# A helical minibinder against molybdopterin-guanine dinucleotide biosynthesis protein

The binder covered a patch of leucine and phenylalanine side chains on the molybdopterin-guanine dinucleotide biosynthesis protein from Tissierellia. Acidic loops bordered this patch, and a target helix added a lysine and an arginine along one edge. Every structure and binding outcome described here came from prediction, with nothing measured.

Target sequence: MNISAIVMASGFSKRMGDNKLKLEVKGKRMFEYTVDLLDSLDFSEKILITNDEDIKKYAEGKLKVYDNEKADIGKSESIRIGVENSGNVDGYMFFVCDQPFVSEETVRKIVDKFYQDELITFPMYGKKRGAPMIFPKFFKDRLLSLKEDEGGVVLINEENSQKVDIESEMEHIDIDTREQYEKIR

Starting binder sequence: MSEMEELIRNYLEAERFLIAVLERVRASGSGSVSDDDAREIRFDLVTMDRLLVRMREYLERQARGEN

Folding the sequences together gives this model.
């Protein structure tokens, strides 16, 4: 797949113990699910953006790792680093670690849909949009123009995008709060 | 923002990007369009076509009193 897979894991934390991505979920740390998923797939570029040393050590030899020295600016800086360090690809596919149960089958469905019309492509888990999302290569400058905590979603509208229906509620689970984590740990 | 206002804004944005890529093609002086430019042109054309369809549908609904 001539796609750059970019994992955004550069949350700012004032304490090492506060990185939720290192919490165990069903026997693995949350971030390991996404790293292992990408390691198993044939993306032409596999990029991880994180400042966490434990995450870097785990990803060594699996993904290309970059620091985000400006993580406190917001999500746009991670996007910029991922896009700038991508080679000549057909698109940029953005992954998160707090949606750990995304399947290889789902990733392949999204990539297959993307190559039909090369529109912005994202999964729908019922009525909810989730990760991962693909942006065509010519969106490079638009992705680089994002500011502060803006994500790629600000670039999406109904006419420039296409949806992939995913029936699995498990794959949609995103772990944003301690309460959500306690429900699935 | 109304549905038509949003459609117009999105159309004008897509048109701006299309014009920019068409100017690059013209300025190149090449007898052919590069693969990258062709993909961007196709994207902008698809987007604009979908916007035009939705504008026509909006106006049809308005004429029927359904908006």
């Amino acid at each position: 797949m001539n796609i750059s897979a970019i994992v955004m894991a550069s949350g700012f934390s004032k304490r090492m113990g506060d990185n939720k991505l290192k919490l165990e979920v069903k026997g693995k740390r949350m971030f390991e699910y996404t790293v292992d998923l990408l390691d198993s797939l044939d993306f032409s570029e596999k990029i991880l953006i994180t400042n966490d040393e434990d995450i870097k050590k785990y990803a060594e030899g699996k993904l290309k790792v970059y620091d985000n020295e400006k993580a406190d600016i917001g999500k746009s800086e991670s996007i910029r680093i991922g896009v700038e360090n991508s080679g000549n690809v057909d698109g940029y596919m953005f992954f998160v670690c707090d949606q750990p149960f995304v399947s290889e089958e789902t990733v392949r469905k999204i990539v297959d849909k993307f190559y039909q019309d090369e529109l912005i492509t994202f999964p729908m888990y019922g009525k909810k949009r989730g990760a991962p999302m693909i942006f065509p290569k010519f969106f490079k400058d638009r992705l680089l123009s994002l500011k502060e905590d803006e994500g790629g979603v600000v670039l999406i509208n109904e006419e420039n995008s296409q949806k992939v229906d995913i029936e699995s509620e498990m794959e949609h689970i995103d772990i944003d709060t301690r309460e959500q984590y306690e429900k699935i740990r | 923002m109304s549905e038509m206002e949003e459609l117009i804004r999105n159309y004008l944005e897509a048109e701006r990007f299309l014009i920019a890529v068409l100017e690059r093609v013209r300025a190149s002086g090449s007898g052919s369009v590069s693969d990258d430019d062709a993909r961007e042109i196709r994207f902008d054309l698809v987007t604009m076509d979908r916007l035009l369809v939705r504008m026509r549908e909006y106006l049809e609904r308005q004429a029927r009193g359904e908006n």

The 67-residue binder made most of its contacts through its second helix, with Phe43 on the hydrophobic patch and arginines facing the acidic loops. Residues numbered 90 and above belong to the target. Each round modified the current lead, and its substitutions were carried forward only if it ranked better.

## The hydrophobic patch and its rim

Round 1 changed binder phenylalanine 17 to isoleucine and glutamate 40 to lysine. The original residues lay against target Arg142 and Phe138, respectively. The variant ranked worse than the starting design. Ile17 hardly reached Arg142, while Lys40 stayed on Phe138 but brought a positive charge near that arginine, and binder Asp36 stopped packing against Lys137. Lost packing and repulsion may both have contributed.

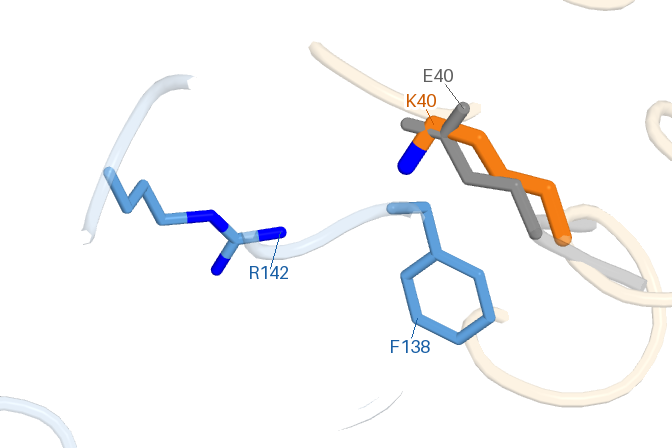
Glutamate 40 to lysine near target Phe138 and Arg142, with the old side chain gray, the new one orange and target residues blue. In every panel, a dashed line is a polar contact in that particular model; some don't hold up in repeat predictions, and the text doesn't count them.

Round 2 changed leucine 7 to tyrosine and arginine 39 to histidine. Leu7 grazed target Glu159, while Arg39 formed salt bridges with Asp90 and Glu118, close to the positive Lys137. The pair was predicted to destabilize the complex. Tyr7 remained peripheral, and His39 hydrogen-bonded to the Glu118 backbone and rested against Pro136 and Phe138. Even with new salt bridges from binder Glu40 and Arg42, this apparently could not replace the charge pairing of Arg39.

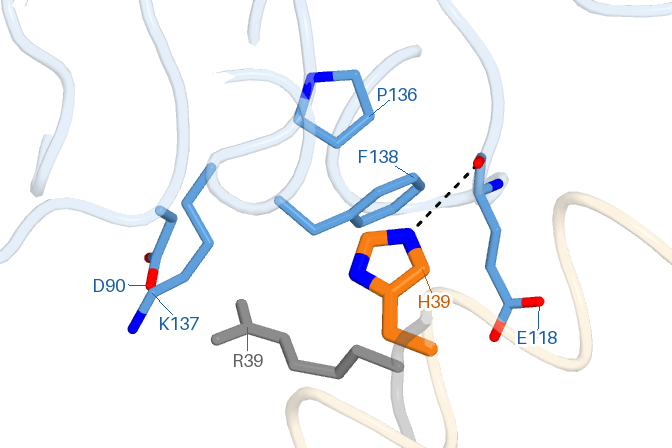
Arginine 39 to histidine among target Asp90, Glu118, Pro136, Lys137 and Phe138.

Round 3 changed phenylalanine 17 to methionine, at the Arg142 contact, and phenylalanine 43 to tryptophan. Phe43 nestled among target Leu119, Pro136, Phe138, Phe139 and Asn160. This design ranked far worse. The binder could not be placed reliably, leaving no contacts to interpret. The larger ring may not have fitted the patch, though neither substitution was tested alone.

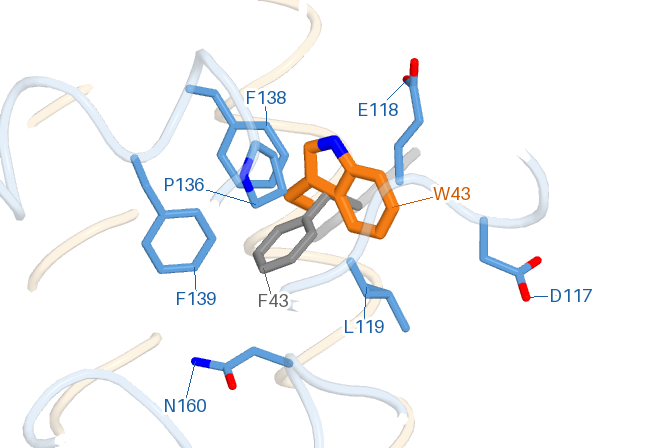
Phenylalanine 43 to tryptophan, with target residues including Leu119, Phe138, Phe139 and Asn160.

## The acidic loops and the Arg142 edge

Round 4 changed phenylalanine 17 to tyrosine and threonine 47 to valine. Phe17 leaned on target Arg142, and Thr47 on Glu159 and Asn160. The substitutions were predicted to stabilize the complex, and this design became the current lead. Both new residues kept the same partners, so the contacts did not explain the gain or show which mattered.

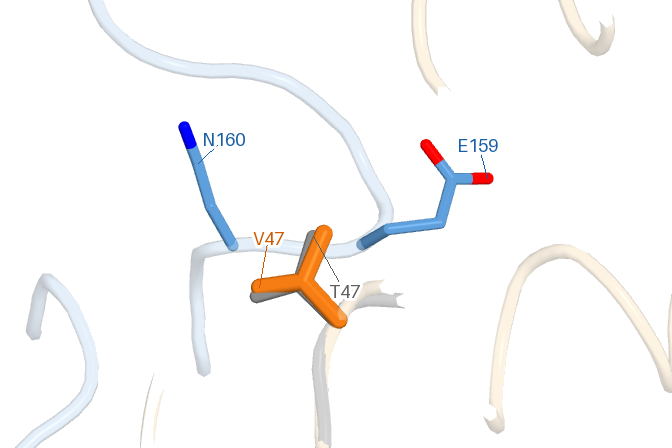
Threonine 47 to valine beside target Glu159 and Asn160.

Round 5 changed arginine 54 to glycine, removing a side chain that formed salt bridges with target Glu158 and Glu159. The ranking was essentially unchanged, and Arg54 stayed. Gly54 made no lasting contact, suggesting that those bridges added little, as is common for charge pairs exposed to water.

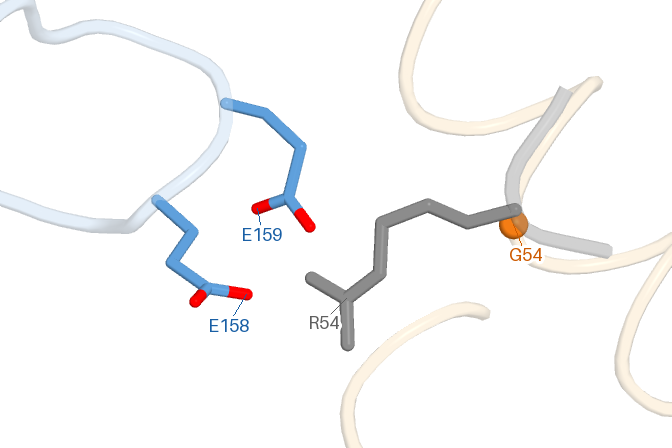
Arginine 54 to glycine near target Glu158 and Glu159.

Round 6 changed tyrosine 17 to isoleucine and arginine 39 to methionine, replacing the ring on target Arg142 and the partner of Asp90 and Glu118. The result ranked worse than the current lead. Ile17 again scarcely met Arg142. Met39 lay against Phe114, Glu118 and Phe138, and binder Arg42 paired with Glu118, but these gains probably fell short of what was lost.

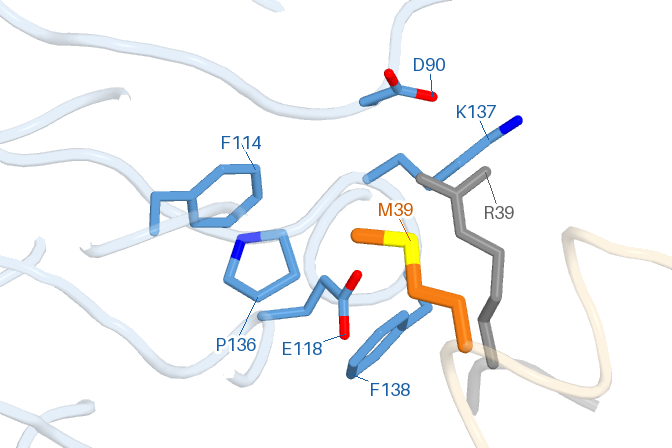
Arginine 39 to methionine, with target residues including Asp90, Phe114, Glu118 and Phe138.

Round 7 changed glutamate 40 to aspartate, shortening a side chain that rested on target Phe138. This was predicted to destabilize the complex. Asp40 kept both the charge and the contact, so the cause was unclear, although a shorter chain may cover the ring less well.

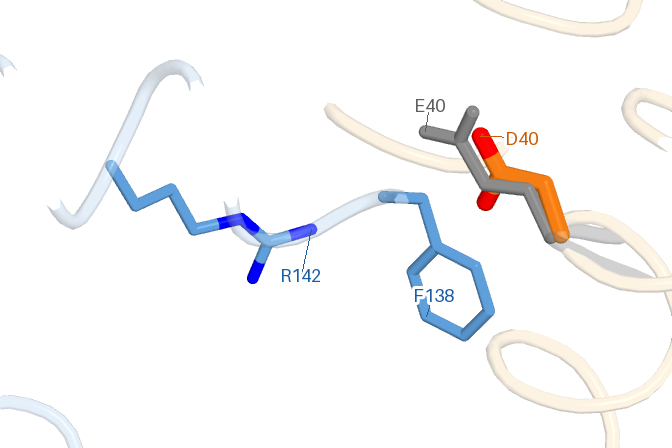
Glutamate 40 to aspartate beside target Phe138 and Arg142.

Round 8 changed asparagine 10 to histidine and arginine 39 to asparagine. Asn10 brushed target Asn157 and Glu159, and Arg39 bridged Asp90 and Glu118. The design ranked worse. His10 settled against Asn157 and binder Asp44 paired with Arg142, but Asn39 only skimmed Glu118 and Phe138. Losing the arginine's reach and charge was the likelier cause.

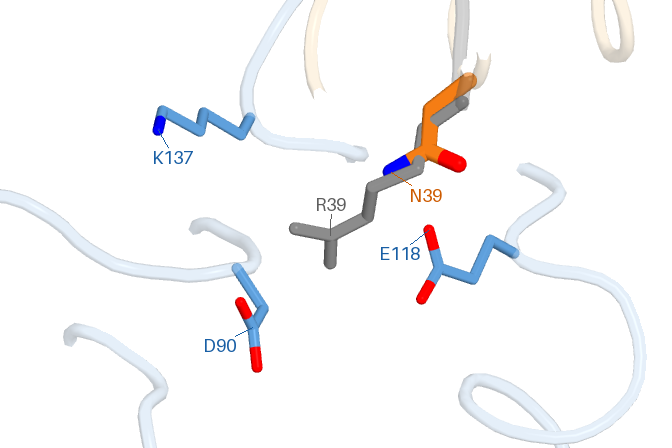
Arginine 39 to asparagine near target Asp90, Glu118 and Lys137.

Round 9 changed tyrosine 17 to leucine, on target Arg142, and arginine 39 to serine, opposite Asp90 and Glu118. A less stable complex was predicted. Leu17 maintained contact with Arg142, and Ser39 hydrogen-bonded to Glu118, probably a poor exchange for the salt bridges.

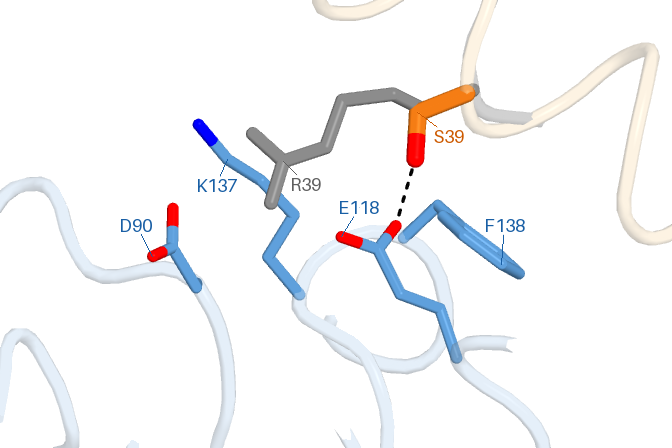
Arginine 39 to serine near target Asp90, Glu118, Lys137 and Phe138.

## The middle of the binder's second helix

Round 10 changed phenylalanine 43 to leucine, in the hydrophobic patch, and leucine 51 to tyrosine, against target Glu159. The variant ranked far worse. Leu43 retained Leu119 and Phe138 but lost Phe139 and Asn160. Tyr51 hydrogen-bonded to Asn157 and Glu159, while binder Arg54 lost its bridge to Glu158. An underfilled patch was a plausible cause, though the bulk of Tyr51 could have contributed.

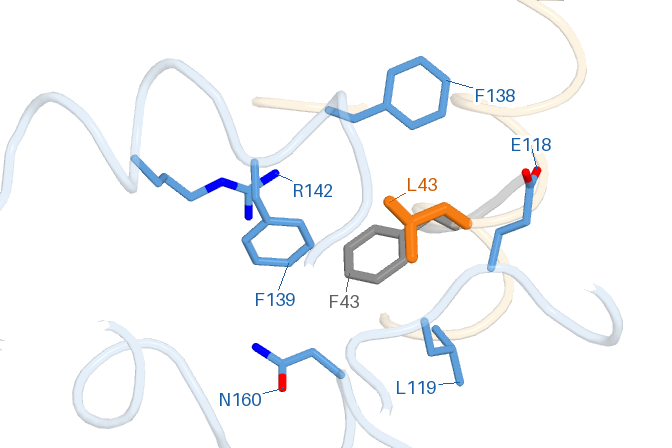
Phenylalanine 43 to leucine, with target residues including Leu119, Phe138, Phe139 and Asn160.

Round 11 changed aspartate 44 to asparagine, at a position in only glancing contact with target Arg142. The design ranked better, and Asn44 joined Tyr17 and Val47 in the current lead. Asn44 had no persistent target partner, so direct contacts did not account for the improvement. Removing a negative charge may have suited this largely acidic surface.

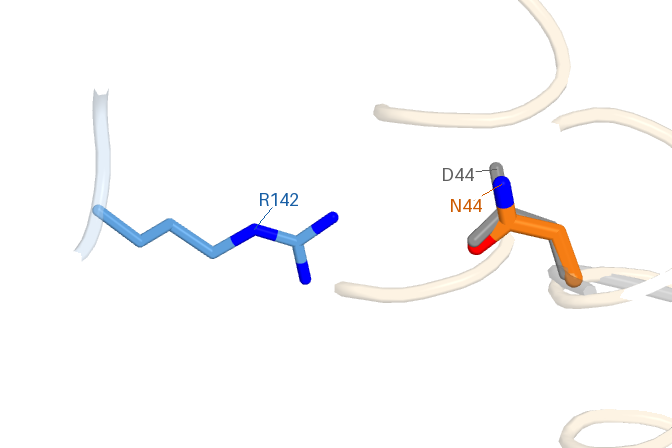
Aspartate 44 to asparagine near target Arg142.

Round 12 changed asparagine 10 to aspartate and arginine 50 to lysine. Asn10 lay at the fringe of target Asn157 and Glu159, while Arg50 hydrogen-bonded to the backbones of Glu159 and Ser161. Together the substitutions were predicted to destabilize the complex. Asp10 put a negative charge near Glu159, and Lys50 kept the bond to Glu159 but lost Ser161. Either the repulsion or the loss of arginine's broad hydrogen-bonding group could explain the result.

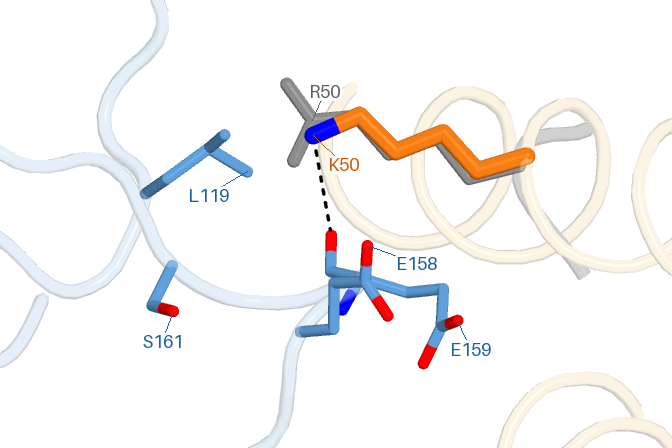
Arginine 50 to lysine among target Leu119, Glu158, Glu159 and Ser161.

## The flanks of the interface

Round 13 changed asparagine 10 to threonine, at the margin of target Asn157 and Glu159, and arginine 54 to tyrosine, replacing the partner of Glu158 and Glu159. It ranked worse. Thr10 stayed marginal and Tyr54 lay against Glu159, while binder Val46 gained packing with Leu119 and Arg50 a bond to the Glu158 backbone. Since glycine had been tolerated at position 54, the lost salt bridges were an unconvincing explanation, and the cause remained open.

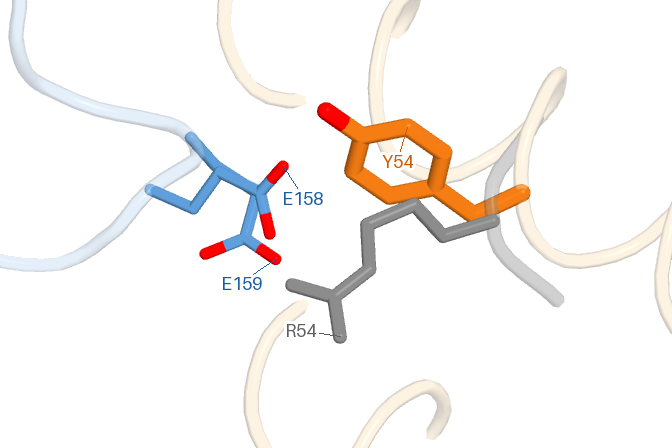
Arginine 54 to tyrosine beside target Glu158 and Glu159.

Round 14 repeated tyrosine 17 to leucine and arginine 39 to serine, now with Asn44 present. Tyr17 still rested on target Arg142, and Arg39 paired with Asp90 and Glu118. This time the design ranked far worse. Leu17 only grazed Arg142, and Ser39 brushed Glu118 and Phe138 without its earlier hydrogen bond. Although Val46 gained contact with Leu119, loosening at both substituted sites may explain the large penalty.

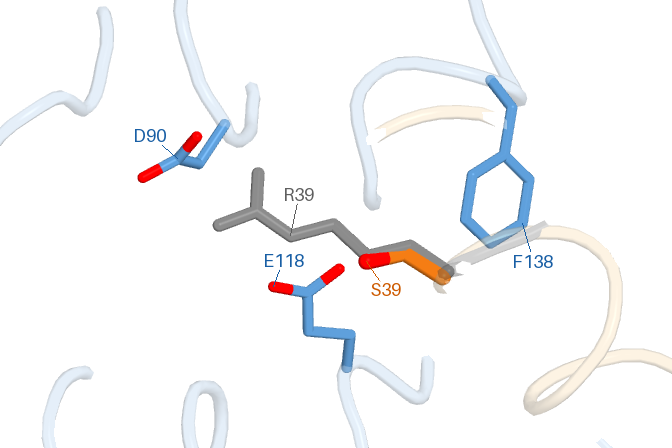
Arginine 39 to serine near target Asp90, Glu118 and Phe138.

Round 15 changed serine 2 to threonine, at a binder position with no regular target contact. Predicted stability stayed about level, and Ser2 was retained. Thr2 did not engage the target either, which probably explains the indifference.

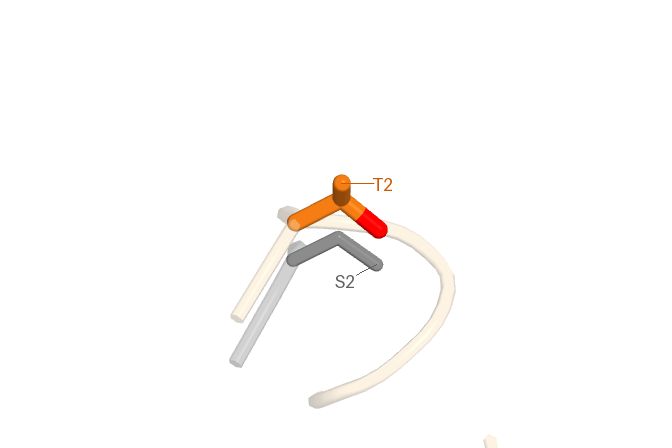
Serine 2 to threonine, with no target residue close enough to be drawn.

Round 16 changed valine 46 to isoleucine and leucine 51 to alanine. Val46 only just reached target Leu119, and Leu51 lay against Glu159. The pair was predicted to stabilize the complex, and both entered the current lead. Ile46 packed against Asp117 and Leu119, while Ala51 nearly withdrew from Glu159. On the binder's first helix, Leu7 now met Glu159 and Asn10 hydrogen-bonded to Asn157, although Arg54 on the second lost its Glu158 salt bridge. Isoleucine may have filled a gap while alanine let the first helix approach, but their effects were not separated.

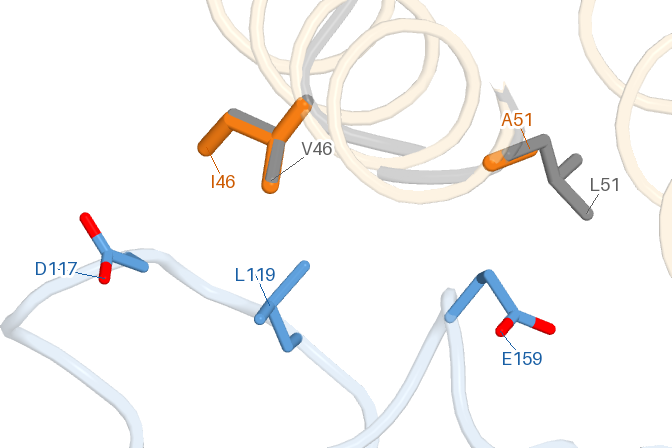
Valine 46 to isoleucine and leucine 51 to alanine, with target Asp117, Leu119 and Glu159.

Round 17 changed tyrosine 17 to methionine and arginine 54 to glycine. Tyr17 lay on target Arg142, and Arg54 now bonded to the Glu158 backbone and paired with Glu159. The variant ranked worse. Met17 still contacted Arg142, which gained a salt bridge from binder Glu13, while Gly54 lost hold of the loop. The earlier tolerance of glycine pointed toward the missing aromatic ring, though Arg54 may have mattered more in its new arrangement.

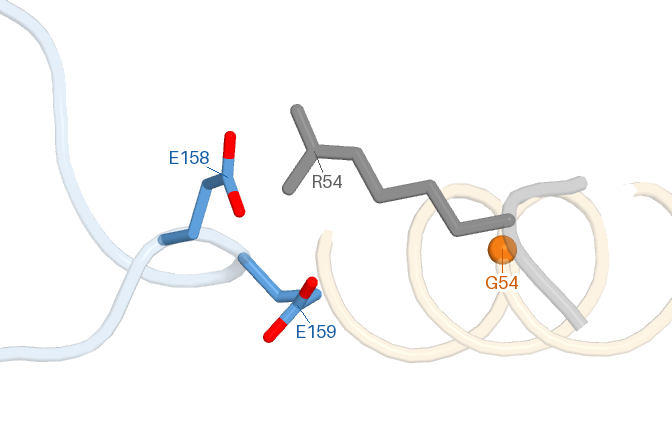
Arginine 54 to glycine beside target Glu158 and Glu159.

## The whole interface

The best design came from round 16 and carried Tyr17, Asn44, Ile46, Val47 and Ala51. It ranked far better than the start, and its interface was predicted with confidence.

Final binder sequence: MSEMEELIRNYLEAERYLIAVLERVRASGSGSVSDDDAREIRFNLIVMDRALVRMREYLERQARGEN

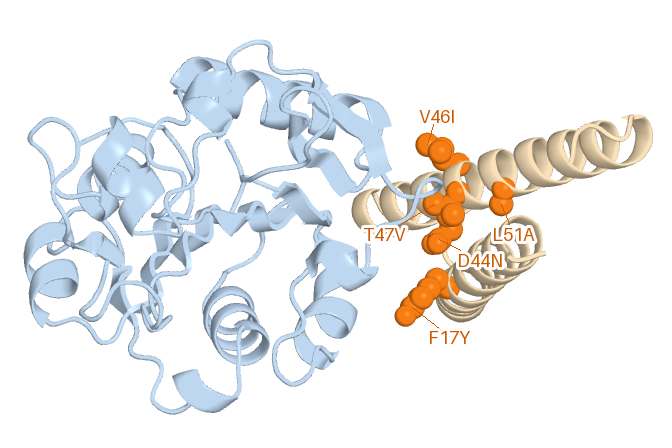
The whole final complex, with the target pale blue, the binder pale orange and side chains that differ from the start as orange spheres.

The predictions favored a binder with Phe43 on the target's hydrophobic patch, flanked by Arg39 reaching Asp90 and Glu118 and by Arg50 bonding to the backbone of Glu159 and Ser161. They also favored an aromatic residue at binder position 17 against Arg142. Every design that gave up one of these features ranked worse, and far worse with tryptophan or leucine at 43, although each carried a second substitution.

Around that core, the preferred binder had isoleucine at 46 together with a small residue at 51, and valine at 47 together with tyrosine at 17. Single substitutions supported glutamate over aspartate at 40 and asparagine over aspartate at 44, while position 2 and, in an earlier lead, position 54 tolerated change. The predictions argued against placing positive charge near target Arg142 or negative charge near Glu159, and against trading the salt bridges of Arg39 for neutral contacts.